# Antibody Fv substitutions against a DUF1488 protein

The target was the DUF1488 domain-containing protein from Paraburkholderia aspalathi.

Target sequence: MEIVFPTPDAVSFEDGHAVFDAIVDGEPVNCLITEGALSAAALVDHIIPRKEAFSIGRSSIFEAVTRILKASPGVPVVLTWADLTMASVSAS

Starting Fv sequence: VH: DVQLKQSGSSLVQPSQSLSVTCTVSGFSLTSYVVHWVRQSPGKGLEWLGVILRDGRALYNAAFISRLSITKDNSKSQVFFKMNSLQARDTAIYYCARYYHTPTIPIGMDYWGQGTSVTVSS VL: DIQVTQTPSSLSASLGGKVTITCKTSQDIYNELAWYQHKPGKGPRLLIHYASTLQPGIPSRFSGSGSGRDYSFSISNLEPEDIATYYCLQDSRGITFGGGTKLEIK

Co-folded model of the target and the binder:
């Protein structure tokens, strides 16, 4: 499975969420990163601009999205606070 | 045979501290997170915090100033400490394992037996 | 923080009957809602995860439904062992329990 993530300018911010497409084996898959997931990924205890939160948390977000896409290829992703904080590693 | 075993019940004077040890078996604390939840008379279930796989803790904002959750992975133990107890903190305190698949949250699937805590008024 | 409003706070129903409990949230939680049963002297028991999926070993007379900000939980063919307090929980942003519903069977 080959996953290509967008450049920063291809990420939109809507109602506090980050939205982008990941290209999975050449096909776009919509990804919604909730406000809670952005806060968790940025590891901050105060309000910051959503673009800044995404930039800080980028690698954590892309790792979590990759994990979900490997388990459910081609299915749109909604990444939440729980997805960044609670994931089990030995669930397979 | 997943199990969470908690240290015993306490009677606590106002302003004193509560310490509860949760000893787990059948899973590793490096693989699963453990939550703390209390059930108080009249208020039902209330989430207190979680100890993450990497040893960081997250807390309910209402408790963050007086709550500390830590663990020892090699001993399979989670340590819960809450300071400055008052009568309103009288409750049954639980530790619980949380399970999340790669794609979706499941929930707290295994719980400790509970630790009954009474704070005298 | 996400507010969770669980209704009703108490129910009284007959054996063999059906009850429905609702949870409403202040924002979309993307089906990250679970239902728990709590009996005195025992730890809570997870019944339903991800809004509608039964845990292994839970009888099919328990069910969950909903999406977005509106979720429902039902018990059909009520049995005496169903006497308990039931809670929803959201874990989409932080962790929040509903206020609970105490079920009595008359």
């Amino acid at each position: 499975m080959e996953i290509v993530f967008p450049t920063p300018d291809a990420v939109s911010f809507e109602d506090g969420h980050a939205v982008f497409d990941a290209i999975v084996d050449g096909e776009p898959v919509n990804c919604l990163i909730t406000e809670g997931a952005l806060s968790a990924a940025a590891l901050v205890d105060h309000i910051i601009p959503r673009k800044e939160a995404f930039s800080i948390g980028r690698s954590s977000i892309f790792e979590a999205v990759t994990r979900i896409l490997k388990a459910s290829p081609g299915v749109p992703v909604v990444l939440t606070w729980a997805d960044l904080t609670m994931a089990s590693v030995s669930a397979s | 045979d997943v199990q969470l075993k908690q240290s015993g019940s306490s009677l606590v004077q106002p302003s004193q501290s509560l310490s509860v040890t949760c000893t787990v078996s059948g899973f590793s604390l490096t693989s699963y997170v453990v939550h703390w939840v209390r059930q108080s008379p009249g208020k039902g279930l209330e989430w207190l915090g979680v100890i993450l796989r990497d040893g960081r803790a997250l807390y309910n904002a209402a408790f963050i100033s007086r709550l500390s959750i830590t663990k020892d992975n090699s001993k399979s133990q989670v340590f819960f400490k809450m300071n400055s107890l008052q009568a309103r903190d009288t409750a049954i305190y639980y530790c619980a394992r949380y399970y999340h698949t790669p794609t979706i949250p499941i929930g707290m699937d295994y719980w400790g037996q509970g630790t009954s805590v009474t704070v005298s008024s | 923080d996400i507010q969770v409003t669980q209704t009703p706070s108490s129910l009284s129903a007959s054996l063999g009957g059906k009850v429905t409990i609702t949870c409403k949230t202040s924002q979309d939680i993307y089906n990250e809602l679970a239902w728990y049963q709590h009996k005195p002297g025992k730890g809570p028991r997870l019944l339903i995860h991800y809004a509608s999926t039964l845990q292994p070993g839970i009888p099919s007379r328990f069910s969950g439904s909903g999406s977005g900000r509106d979720y429902s939980f039902s018990i059909s063919n009520l049995e005496p062992e169903d006497i308990a307090t039931y809670y929803c929980l959201q874990d989409s942003r932080g962790i929040t329990f509903g206020g609970g519903t105490k079920l009595e069977i008359k």

All structures and binding effects described here were predicted by computation, not measured in a laboratory.

## H:Ser31 to Arg and L:Ser92 to Arg

The first variant replaced two serines with arginine (H: and L: mark the antibody's heavy and light chains, each numbered sequentially; target residues have no prefix). H:Ser31 had formed a backbone-to-backbone hydrogen bond with Val89, and L:Ser92 one with Trp81. Predicted binding was weaker than for the starting design, which remained the parent sequence. The complex could not be modelled reliably. Backbone pairing brings chains close together and may have left little room for arginine, but neither substitution was tested alone.

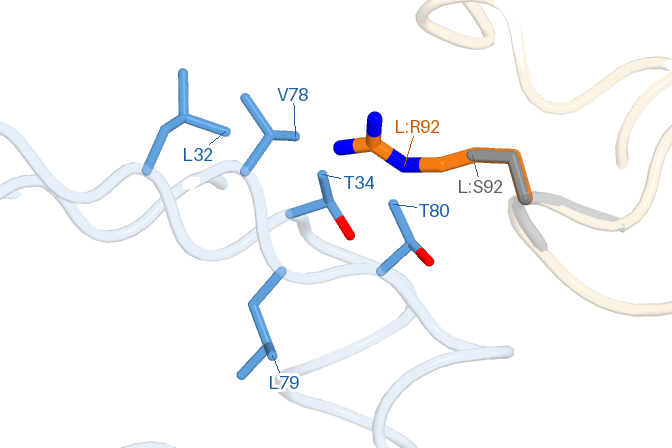
L:Ser92 to Arg, laid onto the parent's pose near Leu32, Thr34, Val78 and Thr80, with the old side chain gray, the new one orange and target residues blue. These views use one predicted model apiece and draw its polar contacts as dashes; a bond that most other predictions lack is treated as absent in the text.

## L:Gly94 to Trp

L:Gly94, in CDR-L3, had only grazed Trp81. With tryptophan there, predicted binding was stronger, and the variant became the parent sequence. The new ring lay against Ser39 and Trp81, and the pose shifted: H:His35 and H:Val50 moved from Met86 to Trp81, joined by H:Trp47. Adding a side chain probably helped enclose this large target aromatic.

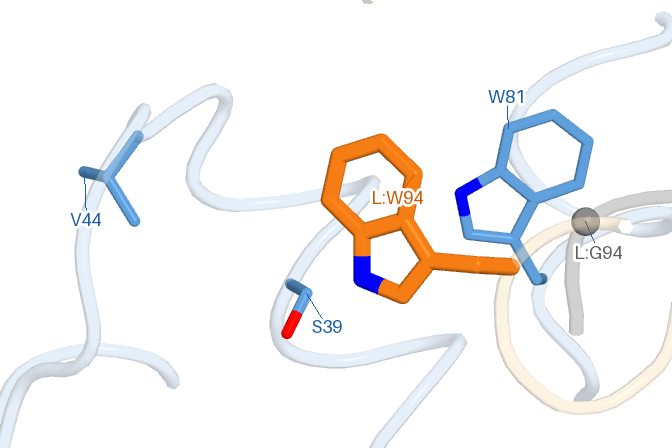
L:Gly94 to Trp beside Ser39, Val44 and Trp81.

## H:Thr103 to Gln and H:Pro105 to Met

In CDR-H3, H:Thr103 had rested against the helical residues Arg67 and Ile68, and H:Pro105 against Ala82, Asp83 and Met86. Replacing both made predicted binding much weaker, and no dependable pose emerged. Two longer, more flexible side chains may have disturbed a closely fitted loop, although their separate effects were unknown.

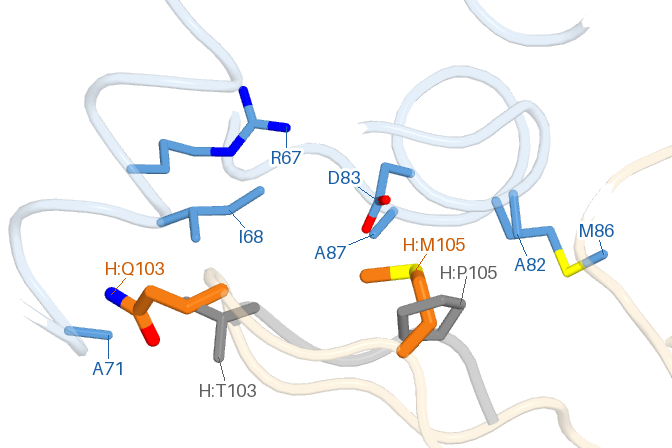
H:Thr103 to Gln and H:Pro105 to Met near Arg67, Ile68, Ala82, Asp83 and Met86.

## L:Tyr30 to Arg

L:Tyr30, in CDR-L1, had hydrogen-bonded to His17 and lain across Thr34 and Val78. Arginine gave far weaker predicted binding. The antibody could not be placed with confidence, so the new contacts were unknown. A flexible, charged chain was probably a poor replacement for a flat ring on this partly nonpolar surface.

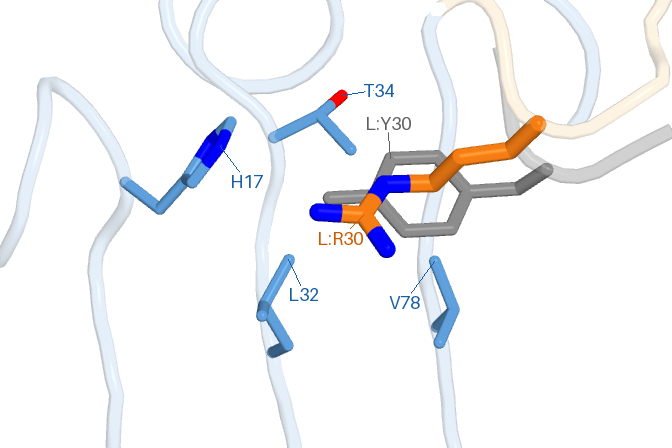
L:Tyr30 to Arg near His17, Leu32, Thr34 and Val78.

## H:Pro105 to Thr

This variant changed only H:Pro105, the residue set against Ala82, Asp83 and Met86. Predicted binding weakened. Threonine just brushed Ala82 and Asp83, and the pose moved, restoring H:Ser31's bond to Val89 but pulling H:His35, H:Trp47 and H:Val50 off Trp81. Proline's rigid ring likely both filled the site and held the loop in shape.

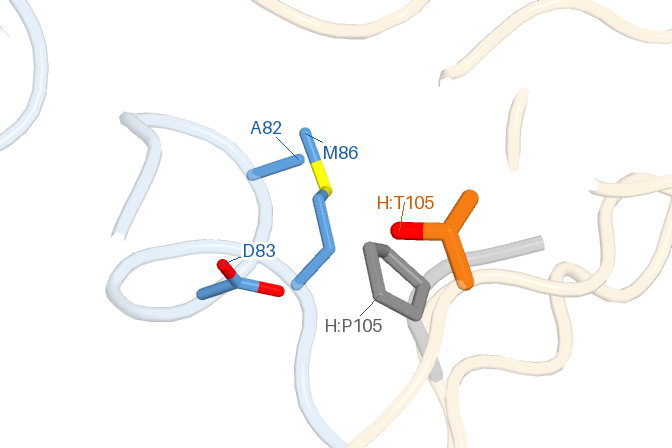
H:Pro105 to Thr beside Ala82, Asp83 and Met86.

## L:Ile95 to Pro

L:Ile95 had been one of the residues surrounding Trp81. Proline strengthened predicted binding and was carried forward. It kept that contact, while L:Tyr30 gained one with Leu32 and L:Arg93 one with Gly36. Restricting the CDR-L3 backbone may have positioned its neighbours more favorably without giving up a nonpolar surface.

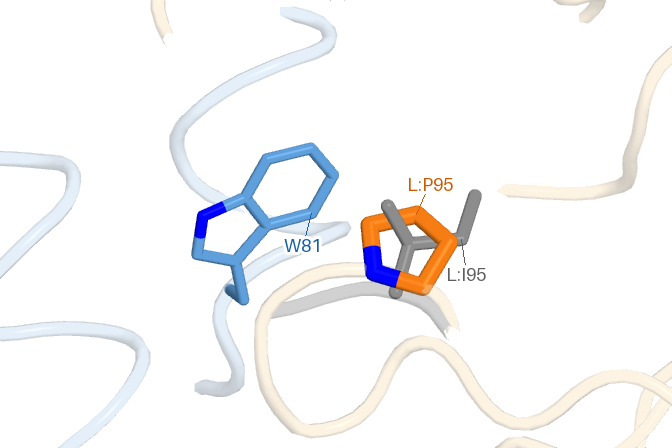
L:Ile95 to Pro beside Trp81.

## H:Ser31 to Ala

In the current parent sequence, H:Ser31 had no persistent target contact. Predicted binding was essentially unchanged with alanine, which was not kept. It made no lasting contact either, suggesting that the serine hydroxyl mattered little in this pose.

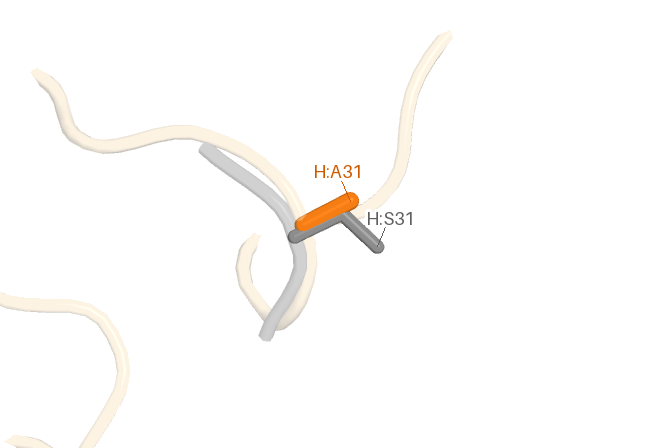
H:Ser31 to Ala, with no target residue close enough to draw.

## H:Ile104 to Val and L:Tyr30 to Glu

H:Ile104 had made only marginal contact with Met86, whereas L:Tyr30 had covered Leu32, Thr34 and Val78. The pair of substitutions led to weaker predicted binding. Valine stayed marginal, and glutamate reached Thr34 and Val78 but not Leu32. Trading the ring for a charge was a plausible cause, consistent with the arginine result, but valine could also have contributed.

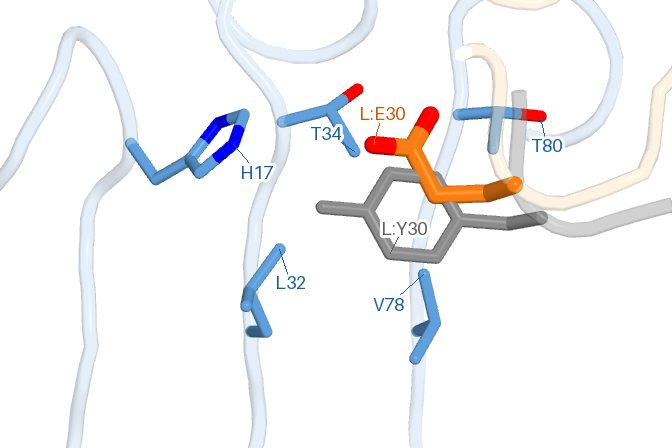
L:Tyr30 to Glu near His17, Leu32, Thr34, Val78 and Thr80.

## H:Leu58 to Met and H:Ile104 to Tyr

H:Leu58, in CDR-H2, had touched Leu43 and Trp81, while H:Ile104 had scarcely reached Met86. Together the substitutions produced stronger predicted binding, and both entered the parent sequence. Methionine retained leucine's partners and added Ala40. Tyrosine lay against Ile68 and hydrogen-bonded to Ser72, and nearby H:Thr103 gained Ala71. Longer reach could have helped at either site, so the gain could not be assigned to one.

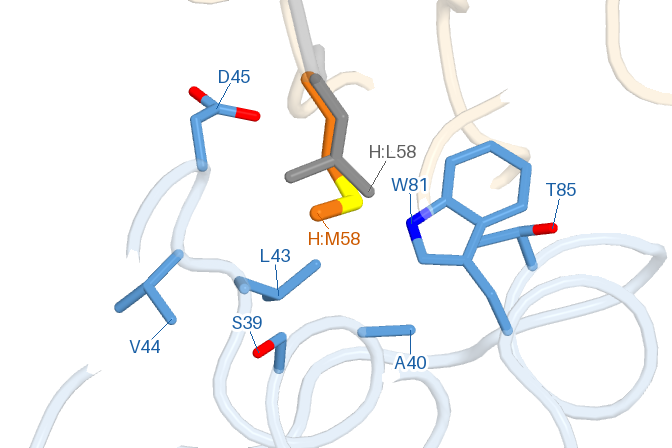
H:Leu58 to Met among Ala40, Leu43, Trp81 and Thr85.

## L:Arg93 to Asp

L:Arg93 had formed a salt bridge with Glu35 and touched Gly36. Reversing its charge left predicted binding about the same, and arginine was retained. Aspartate kept only the Gly36 contact. Elsewhere, hydrogen bonds to Asp45 and Thr80 disappeared, while H:Arg56 formed one with the Leu43 backbone. The salt bridge apparently contributed little overall, perhaps because water competed for its charges.

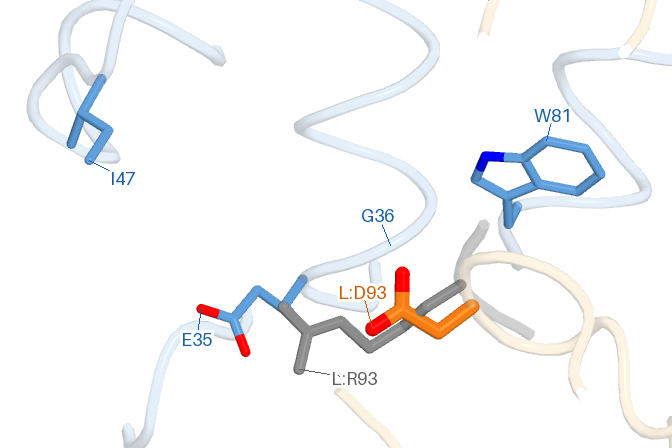
L:Arg93 to Asp near Glu35 and Gly36.

## H:Arg53 to Gly

H:Arg53, in CDR-H2, had leaned on Ala87 in a target loop. Removing the side chain made no appreciable difference to predicted binding, and the parent sequence stood. Glycine only skimmed Ser88 and Val89, so the arginine contact appeared dispensable.

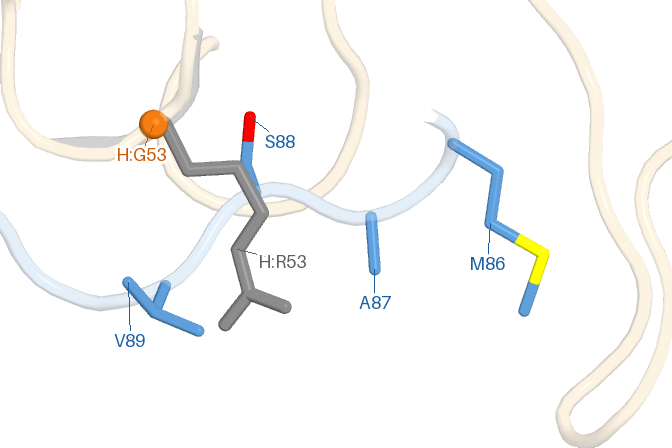
H:Arg53 to Gly near Ala87, Ser88 and Val89.

## H:Val33 to Ser

H:Val33, in CDR-H1, had been in light contact with Thr85 and Met86. Predicted binding was much weaker with serine. It held no stable contact, H:Tyr98 lost Met86, and H:Tyr59 lost a backbone hydrogen bond to Asp45. Valine's own contacts did not explain so large an effect; its branched, nonpolar side chain may have supported the surrounding loops.

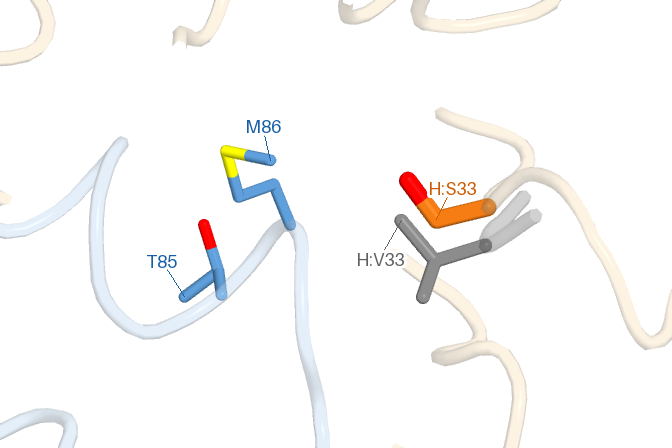
H:Val33 to Ser near Thr85 and Met86.

## H:Tyr104 to Asn

H:Tyr104 had covered Ile68 and hydrogen-bonded to Ser72. Asparagine weakened predicted binding sharply. It did not engage the target consistently, and CDR-H3 contacts rearranged, with H:Thr103 leaving Ile68 and H:His100 moving from Met86 to Ala82 and Asp83. Like isoleucine and valine, asparagine was probably too short to reach Ile68 and Ser72. This supported a role for tyrosine, without settling methionine's share of the earlier gain.

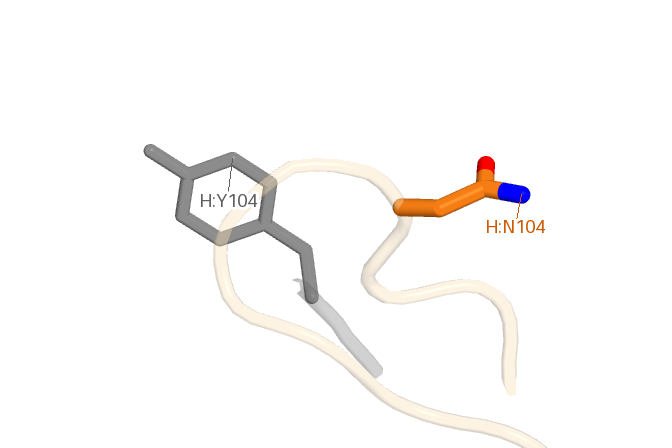
H:Tyr104 to Asn, with the old binder laid onto the new pose and no target residue close enough to draw.

## H:Arg53 to Gln and H:His100 to Leu

H:Arg53 had touched Ala87, and H:His100, in CDR-H3, both Met86 and Ala87. The double substitution gave much weaker predicted binding, with no trustworthy pose. Since H:53 had tolerated glycine, losing the flat, polar histidine was the likelier cause, although that substitution was not isolated.

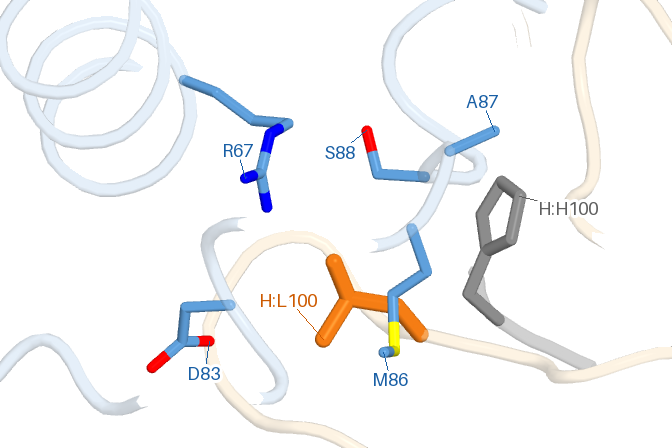
H:His100 to Leu near Asp83, Met86 and Ala87.

## H:Leu52 to Val

H:Leu52, in CDR-H2, had sat against Thr85. Predicted binding held roughly level with valine, and leucine stayed. The Thr85 contact survived, while new contacts with Ser88 and the Ala40 backbone elsewhere accompanied losses at Ala87 and Leu43. Either aliphatic side chain seemed adequate.

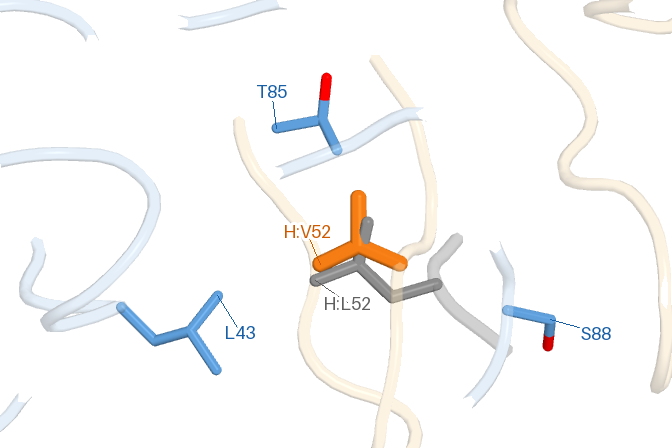
H:Leu52 to Val near Leu43, Thr85 and Ser88.

## L:Tyr30 to Arg in the updated parent sequence

L:Tyr30 lay over Thr34 and Val78 in the parent sequence that now included L:Pro95, H:Met58 and H:Tyr104. Arginine again made predicted binding far weaker. It had only glancing contact with His17, Leu32, Thr34 and Val78, and H:Tyr104 lost both Ile68 and Ser72. The light-chain ring may therefore have steadied the whole Fv on the target.

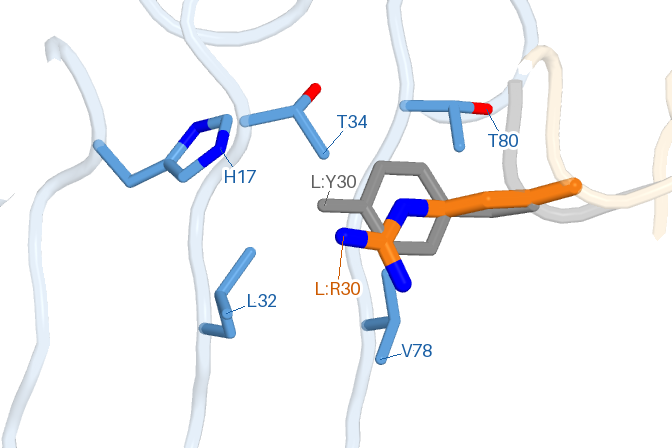
L:Tyr30 to Arg near His17, Leu32, Thr34, Val78 and Thr80.

## L:Trp94 to Lys

L:Trp94 had contacted His46 and Trp81. Predicted binding grew stronger with lysine, which was adopted. Lysine kept only Trp81; elsewhere L:Tyr30 regained Leu32, while the H:Tyr59 bond to Asp45 and the L:Arg93 contact with Gly36 were lost. These changes did not clearly explain the gain. Both tryptophan and lysine could cover Trp81 as glycine could not, and lysine's charge may have suited nearby Asp45, though no salt bridge was seen.

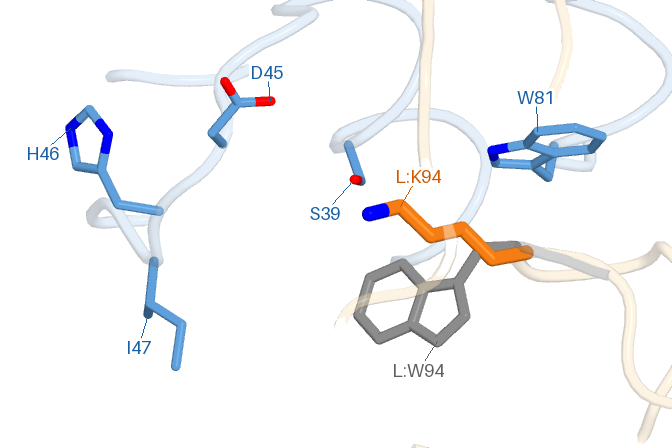
L:Trp94 to Lys near Asp45, His46 and Trp81.

## Best design

The best design carried H:Leu58 to Met, H:Ile104 to Tyr, L:Gly94 to Lys and L:Ile95 to Pro. Its interface was modelled with confidence, and its predicted binding was far stronger than that of the starting Fv.

Final sequence: VH: DVQLKQSGSSLVQPSQSLSVTCTVSGFSLTSYVVHWVRQSPGKGLEWLGVILRDGRAMYNAAFISRLSITKDNSKSQVFFKMNSLQARDTAIYYCARYYHTPTYPIGMDYWGQGTSVTVSS VL: DIQVTQTPSSLSASLGGKVTITCKTSQDIYNELAWYQHKPGKGPRLLIHYASTLQPGIPSRFSGSGSGRDYSFSISNLEPEDIATYYCLQDSRKPTFGGGTKLEIK

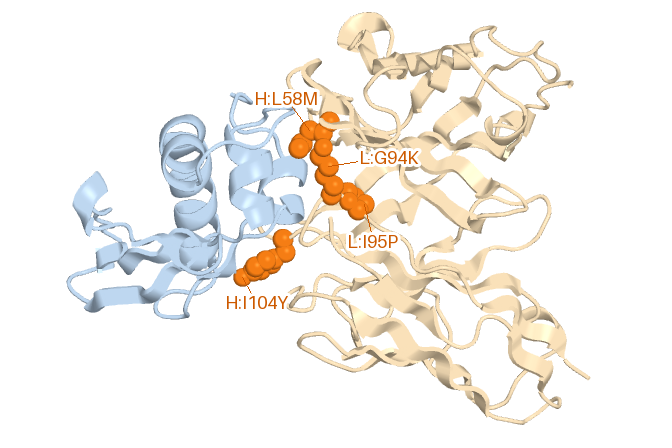
The whole final complex, with the target pale blue, the binder pale orange and side chains that differ from the start as orange spheres.

## What the predictions favored

The predictions favored enclosing Trp81 with both chains, using H:His35, H:Trp47, H:Val50, H:Met58, L:Lys94 and L:Pro95. Lysine did best of the residues tried at L:94, and proline outperformed isoleucine at L:95. Backbone hydrogen bonds from L:Asp91 to Ala82 and L:Ser92 to Trp81 accompanied this cluster.

Two tyrosines appeared to anchor the rest: L:Tyr30 against His17, Leu32, Thr34 and Val78, and H:Tyr104 against Ile68 and Ser72. Each offered a flat ring with a hydroxyl for hydrogen bonding. The models also preferred rigid proline at H:105, beside Ala82, Asp83 and Met86, and nonpolar valine at H:33.

The substitutions to avoid, on these predictions, were a charged residue at L:30, a short polar one at H:33 or H:104, and loss of H:Pro105. Arginine at L:92, glutamine at H:103 and leucine at H:100 were suspect, but were tested only in pairs. Alanine at H:31, valine at H:52, glycine at H:53 and aspartate at L:93 were each tolerated, marking these as the positions with the most apparent freedom.